Exploring a minibinder for the nucleoid-associated protein AQUSIP_14800

The binder in this study covered a long helix and a neighbouring glycine-rich loop on AQUSIP_14800, a bacterial nucleoid-associated protein. The helix offers small and branched hydrophobic side chains with acidic residues strung alongside them, while the loop offers mostly bare backbone.

Target sequence: MNKPTNDKIGLNEIMKRAQEMQKKLQDIQKQVAEMEITGQSGGGVVKIVMTGQHYAKKVTLDPNLLKEDKSIIEDLIAAAINDATDKIERSLRDKMGGLAGMKMPDGLGDLPK

The starting minibinder, 82 residues long: SLTAAERRELNARANLKYIFSLVKQGKPDTAADVFRIEFGGDLEFAEGFLEKSIRNPENFTATQLAIIRGLLAQVRRDLAAQ

Computed backbone of the complex, before any changes:
């Protein structure tokens, strides 16, 4: 059947897809708020648990690390925080990349932005 | 704020400093474990970082340079085996 494109039908599908995307974004935000990421340094002698919102929940230091110079301990703590931050950012990119992979049904890709 | 590359370099410096301390304490097996854990996930980065360190030898003692050179040689062997 060779029918002309109906703008009302296409607009309704665009709005439905936008609603689905908005719900998925809300789900991702909830997942990020609930996630906990462990950063580490020194081969695991420093471990820091951070939330997906970058709040620190717990710091764990290996007792043998406490015998090191103060500057080494401080640098490793900063490194563990940076490791946790990088992991959180990667996890967010992965969640957002899955969202960007949503595709419109055939026929809707010809609508304007 | 720090870029991802700047954080990575800071982390690498912190871990290398700890490795030097472990060797000085007579804990070379622990130092090797720290290196494998913290640098083994990206040997191309480790190579570049260690090469940069050797290019600034005034920042290191003779023993520390020997460690860096030994680590660089091992990283290069591991890269060649991939």
């Amino acid at each position: 059947m060779n029918k002309p494109t109906n703008d009302k039908i296409g607009l309704n599908e665009i709005m439905k897809r936008a609603q689905e995307m908005q719900k998925k974004l809300q789900d991702i935000q909830k997942q990020v708020a609930e996630m906990e990421i462990t950063g580490q340094s020194g081969g695991g002698v420093v471990k820091i648990v951070m939330t997906g919102q970058h709040y620190a929940k717990k710091v764990t230091l290996d007792p043998n690390l406490l015998k090191e110079d103060k500057s080494i301990i401080e640098d490793l703590i900063a490194a563990a925080i940076n490791d946790a931050t990088d992991k959180i950012e990667r996890s967010l990119r992965d969640k957002m990349g899955g969202l960007a992979g949503m595709k419109m049904p055939d026929g809707l890709g010809d609508l304007p932005k | 704020s720090l870029t991802a590359a700047e954080r990575r370099e800071l982390n690498a410096r912190a871990n290398l400093k700890y490795i030097f301390s472990l060797v000085k304490q007579g804990k070379p097996d622990t130092a090797a474990d720290v290196f494998r854990i913290e640098f083994g996930g990206d040997l191309e980065f480790a190579e570049g970082f260690l090469e940069k360190s050797i290019r600034n030898p005034e920042n290191f003692t003779a023993t520390q340079l020997a460690i860096i050179r030994g680590l660089l040689a091992q990283v290069r062997r591991d890269l060649a085996a991939q």

All structures and changes in binding here were predicted, not measured. A script chose the binder mutations, making each variant from the best design so far, called the parent.

In the starting model, the binder's first helix lay along the target helix. Binder R7 and K17 formed salt bridges with the target's acids, and binder Y18 sat between the target's helix and loop. From the binder's second helix, V34, I37 and E38 met that loop.

The first variant combined A5→E and Q25→R, both in the first helix, and its predicted affinity for the target was maintained. Position 5 had no stable contact with either side chain. Q25 had hydrogen-bonded to target E68, whereas arginine formed a salt bridge there and reached the backbone of target K67. Binder Y18 also picked up target L65. These extra contacts brought no clear net benefit, and the starting design remained the parent.

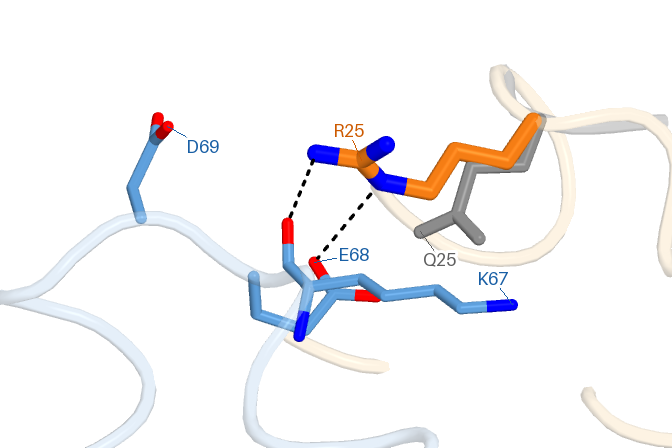
Q25→R near target K67 and E68, with the old side chain in gray, the new one in orange and target residues in blue. Throughout, dashed lines are the polar contacts of just the one model drawn; the discussion ignores those that don't recur across predictions.

For E38→K, in the second helix, the model expected binding to fall sharply. The glutamate had rested against target S41 and G43 and hydrogen-bonded to the backbone of G42 and G43. With lysine, the binder could not be placed reliably. A carboxylate can accept hydrogen bonds from backbone NH groups and lysine cannot, which may explain the loss. The parent kept E38.

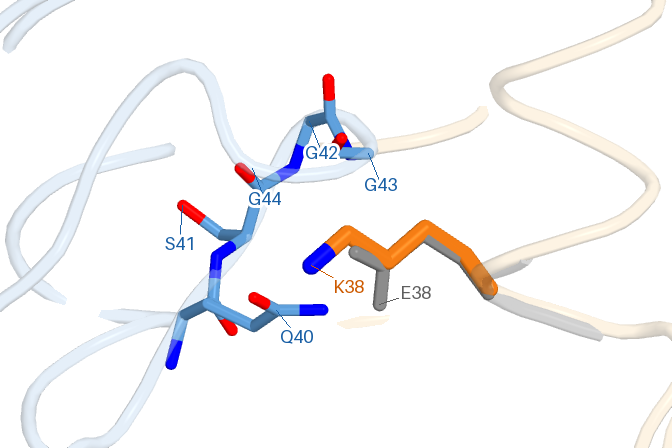
E38→K beside target Q40 to G44, with the variant laid onto the parent's pose.

Introducing N11→M, S21→A, Q25→R and G48→R into the binder increased its predicted affinity. N11 had hydrogen-bonded to target N82 and the backbone of A79; methionine instead lay across A79, N82 and D83, a shallow surface that may suit a flexible, nonpolar chain. A21 gave up serine's hydrogen bond to target E68 and only grazed the surface. R25 again engaged target E68 and K67, while position 48, in the third helix, stayed out of contact. No single mutation can take the credit, and all four went into the new parent.

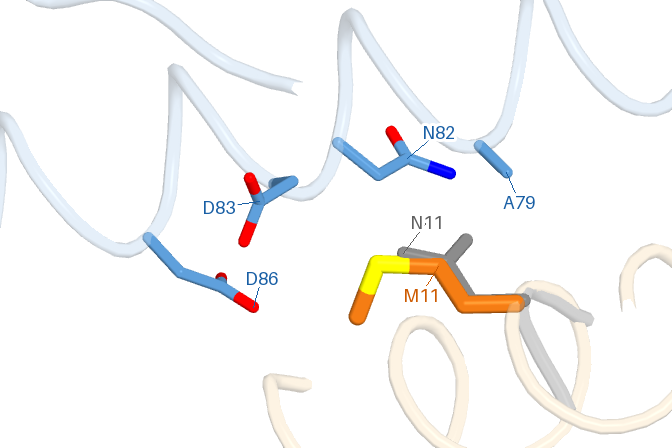
N11→M with target A79, N82, D83 and D86.

The next mutation modelled was A73→E, and it appeared to leave binding unaffected. This position in the binder's fourth helix made no lasting contact with the target as either alanine or glutamate. The mutation was not kept.

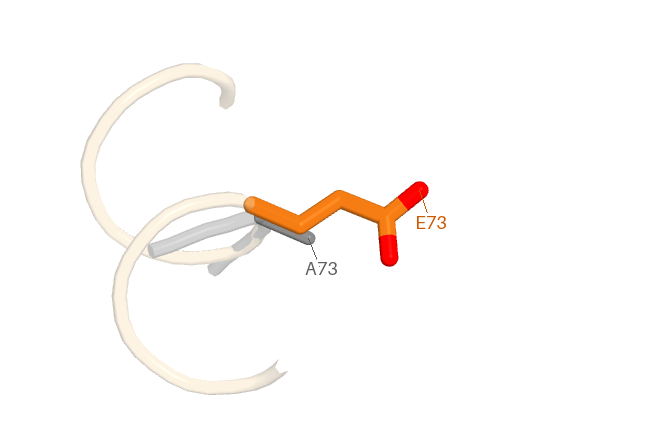
A73→E, with no target residue close enough to draw.

The variant with K17→N and A21→Q, both in the first helix, had lower predicted affinity. K17 had formed a salt bridge with target D75, hydrogen-bonded to S71 and leaned on I72. The shorter, neutral asparagine merely brushed I72. Q21 did settle against target I72, but binder R25 lost its hold on target K67. Losing lysine's reach and charge is a plausible cause, though the mutations were not tested separately. Both were dropped.

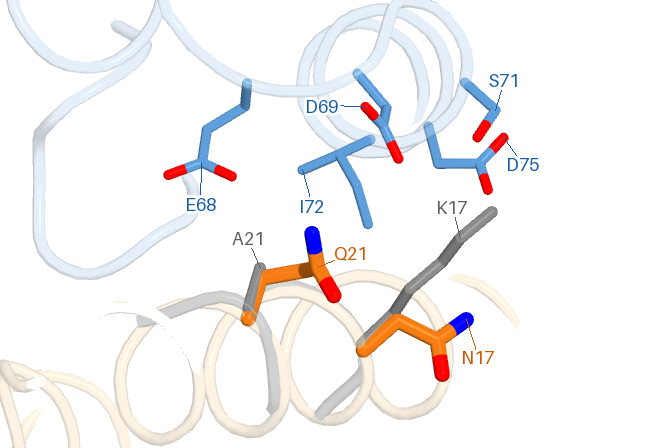
K17→N and A21→Q with target E68, S71, I72 and D75.

For L10→Q, in the first helix, the model expected binding to rise. Leucine had made no steady contact. Glutamine lay against target A78 and A79 and hydrogen-bonded to N82 and the backbone of D75. Its amide can both donate and accept hydrogen bonds, which probably let it use polar groups that leucine could not. Elsewhere, binder A14 gained contact with target L76, and R25 eased away from target K67 while keeping its backbone bond. This variant became the parent.

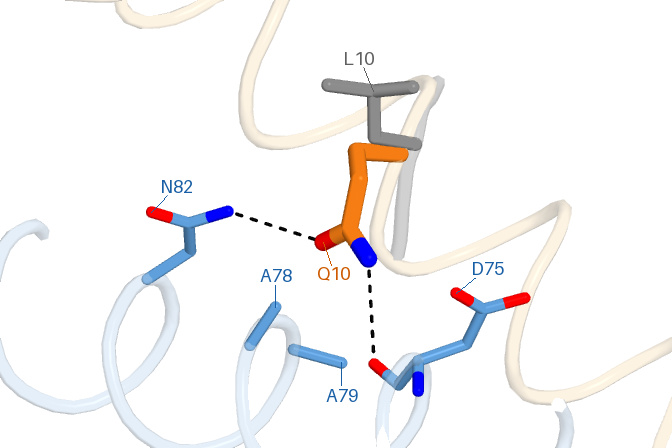
L10→Q with target D75, A78, A79 and N82.

Introducing R7→M near the start of the first helix decreased the binder's computed affinity. Arginine had stretched along target N82 and T85 to form salt bridges with D86 and E89. Methionine kept only the contact with N82, suggesting that this acidic stretch rewards a positive charge as well as a long side chain. R7 stayed.

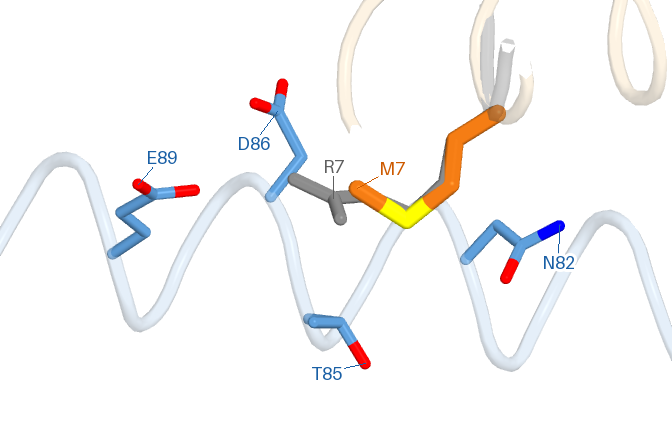
R7→M with target N82, T85, D86 and E89.

Modelled together, T3→P and R69→E appeared to enhance binding. Neither binder position, at the start of the first helix and within the fourth, had a steady target contact before or after. Binder Q10 gained a hydrogen bond to the backbone of target A79. Proline often suits the first turn of a helix, so the effect may have been indirect, but the contacts do not show which mutation mattered. Both were carried forward.

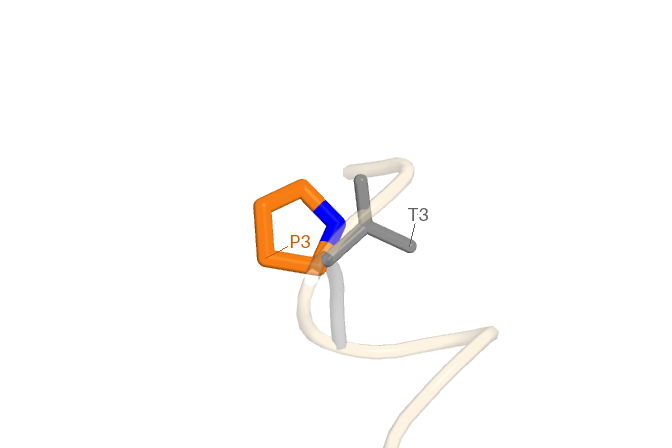
T3→P, with no target residue near enough to be shown.

The N59→E variant's predicted affinity was about the same as the parent's. This binder loop position did not engage the target with either residue. Binder R25 regained its closer contact with target K67, to no evident advantage, and the parent was unchanged.

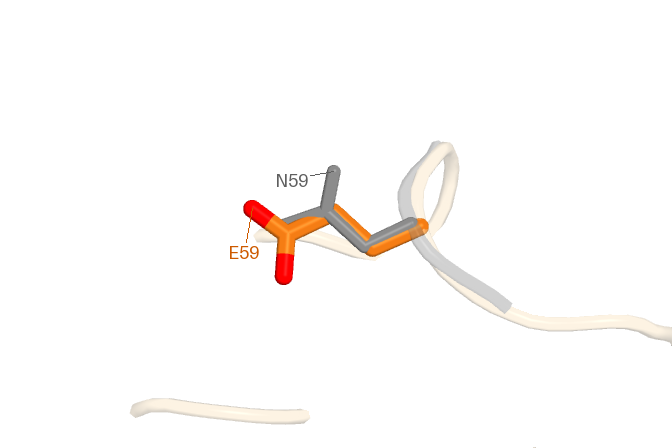
N59→E, with no target residue within drawing range.

For A14→Y with V34→N, the model expected binding to fall steeply. A14, in the first helix, had sat against target D75 and L76, and V34, in the second, against target G42. Neither replacement held a contact, and the binder adopted a different pose. Tyrosine may have been too bulky where the helices approach closely, although the polar substitution at 34 could also have contributed. Neither was kept.

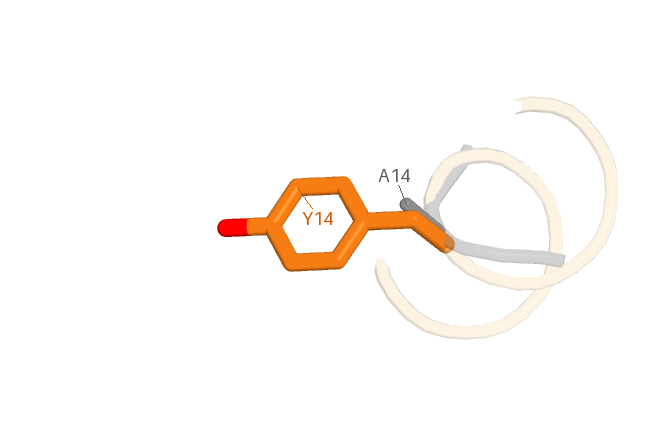
A14→Y, with the parent laid onto the new pose and no target residue close enough to draw.

Introducing Q10→R, N15→E, K17→V and Y18→F into the first helix decreased predicted affinity. In the parent, Q10 and K17 had bonded to the target helix, N15 to the backbone of target G42, and Y18 had nestled between helix and loop. The variant docked differently: R10 and V17 found no stable partners, E15 met target Q53 and H54, and F18 met target H54 and T85. With so much altered, no one mutation can be blamed. The variant was set aside.

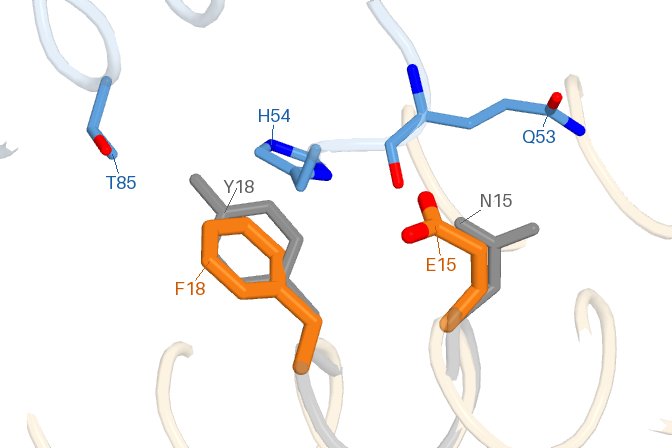
Y18→F and N15→E with target Q53, H54 and T85, the parent laid onto the new pose.

The pair modelled next, A21→E and E38→Y, appeared to impair binding severely. E21 touched target I72 but brought a negative charge close to target E68. Y38 lost glutamate's hydrogen bonds to the glycine loop and made no steady contact in their place. Both charge repulsion and the lost grip on the loop may have counted, and the parent stood.

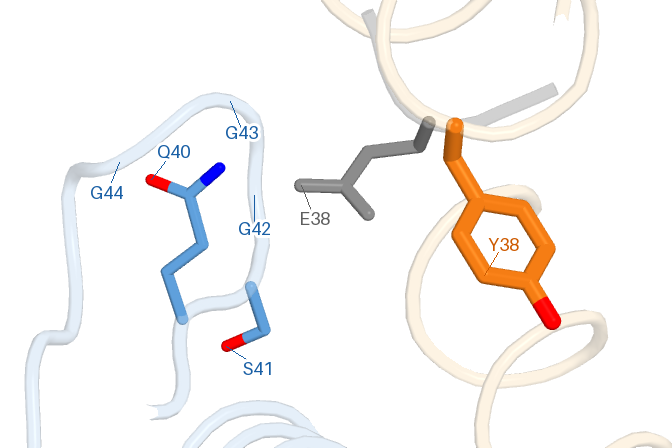
E38→Y beside target Q40 to G44.

The T63→R variant's predicted affinity increased. This position in the binder's fourth helix had no stable target contact as threonine or arginine, so the contacts do not explain the gain. Longer-range attraction to the acidic target surface is only a possibility. R63 joined the parent.

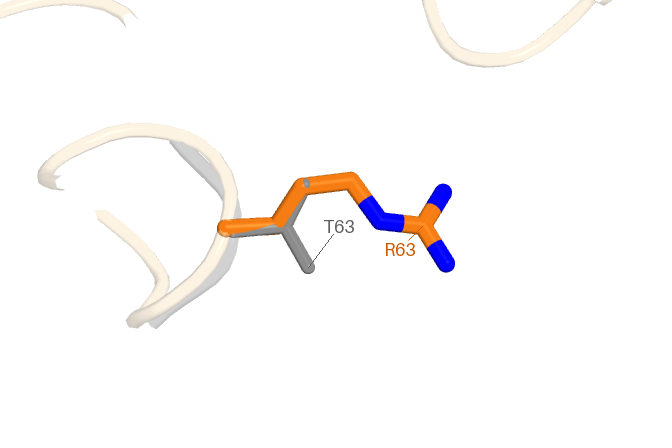
T63→R, with no target residue close enough to appear.

For M11→N with R63→T, both returns to the starting residues, the model expected binding to fall a long way. N11 recovered its hydrogen bonds to target A79 and N82 but lacked methionine's contact with D83. Its neighbour Q10 lost its bonds to the backbone of target D75 and A79, along with its contact with A78. T63 made no contact but undid the previous gain. The size of the drop hints that methionine mattered too, perhaps by helping Q10 sit well. The parent kept M11 and R63.

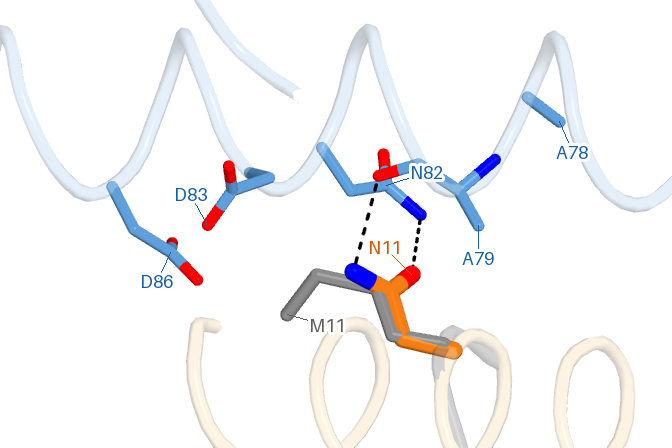
M11→N with target A78, A79, N82 and D83.

Introducing K17→R left the binder's computed affinity essentially unchanged. Arginine preserved lysine's salt bridge to target D75, hydrogen bond to S71 and contact with I72, and lay more closely against S71. Either long, positive side chain seemed to serve here, and the parent retained lysine.

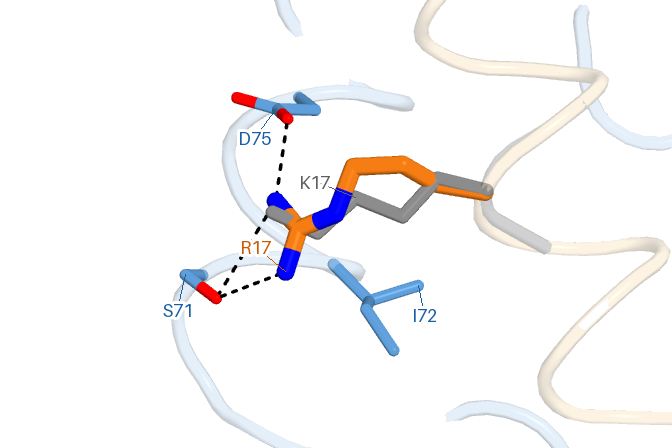
K17→R with target S71, I72 and D75.

When A14→M was modelled, it appeared to impair binding. Alanine had touched target D75 and L76, whereas methionine lay against D75, A78 and A79. That was the patch used by binder Q10, which lost its backbone hydrogen bonds and its contact with target A78. The larger side chain probably crowded a useful neighbour, and alanine stayed.

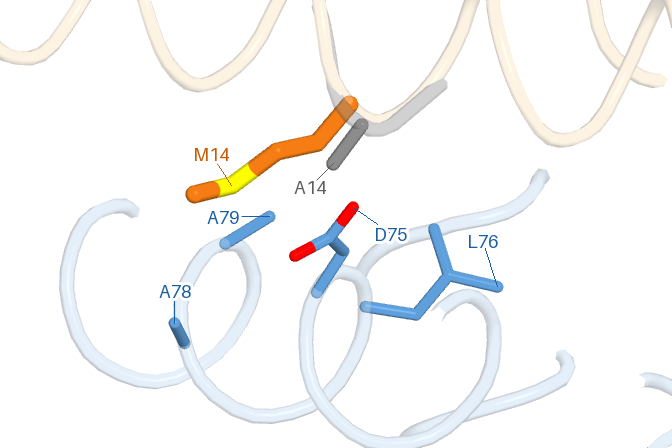
A14→M with target D75, L76, A78 and A79.

The Y18→R variant's predicted affinity decreased greatly. Tyrosine had occupied a largely hydrophobic site formed by target G42, V45, L65, E68, I72 and L76. With arginine the binder shifted to another pose, where the new side chain hydrogen-bonded to target H54 and the backbone of Q53. A charged group was probably a poor substitute for an aromatic ring among those nonpolar residues. Y18 was retained.

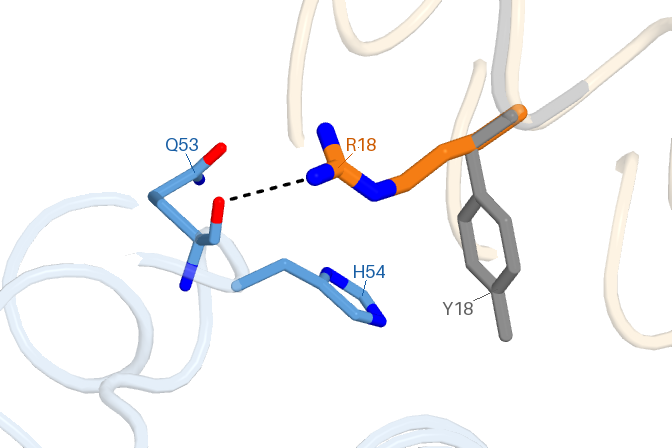
Y18→R with target Q53 and H54, the parent laid onto the new pose.

For Q10→Y, A14→G, R25→V and E38→D together, the model expected binding to fall sharply. It found no dependable pose, so the new contacts are unknown. The mutations removed Q10's amide from the target helix, A14's methyl group from target D75 and L76, and R25's charge from target E68. Aspartate kept the charge at 38 but may have been too short to reach the loop. Their separate effects cannot be told apart, and none was kept.

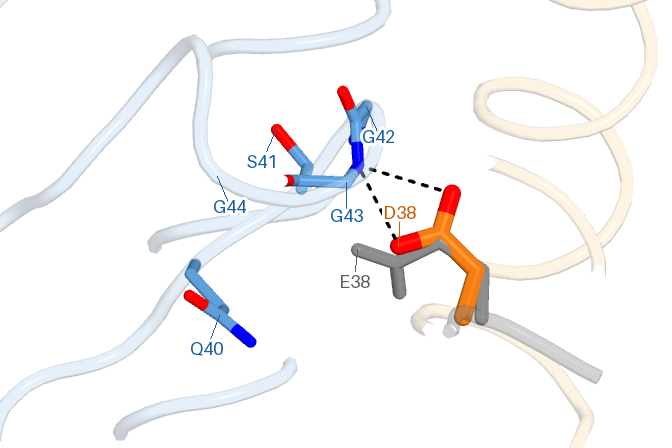
E38→D beside target Q40 to G44.

The best design overall was the parent that emerged from T63→R. It carried T3→P, L10→Q, N11→M, S21→A, Q25→R, G48→R, T63→R and R69→E, and was predicted to bind far better than the start, with a confidently modelled interface.

Final sequence: SLPAAERREQMARANLKYIFALVKRGKPDTAADVFRIEFGGDLEFAERFLEKSIRNPENFTARQLAIIEGLLAQVRRDLAAQ

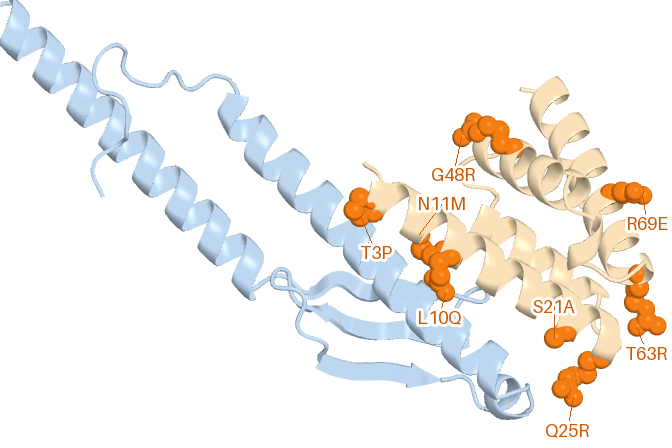
The final complex, with the target in pale blue, the binder in pale orange and side chains that differ from the start as orange spheres.

Against this target, the predictions favor a binder helix with tyrosine at 18 for the hydrophobic site, arginine at 7 for target D86 and E89, and lysine or arginine at 17 for target D75. They favor glutamine at 10 to bond with the target helix, a small alanine at 14 to leave it room, and probably methionine at 11. Glutamate at 38 appears to hold the backbone of the glycine loop, supported by binder N15, V34 and I37. Arginine at 25 pairs with target E68, though its own benefit was never isolated, and positions outside the interface, such as binder 63, can matter too. The predictions argue against bulk at 14, a charge at 18, neutral residues facing the acids at 7 and 17, and replacing glutamate at 38. More tentatively, they discourage an acid at 21, beside target E68.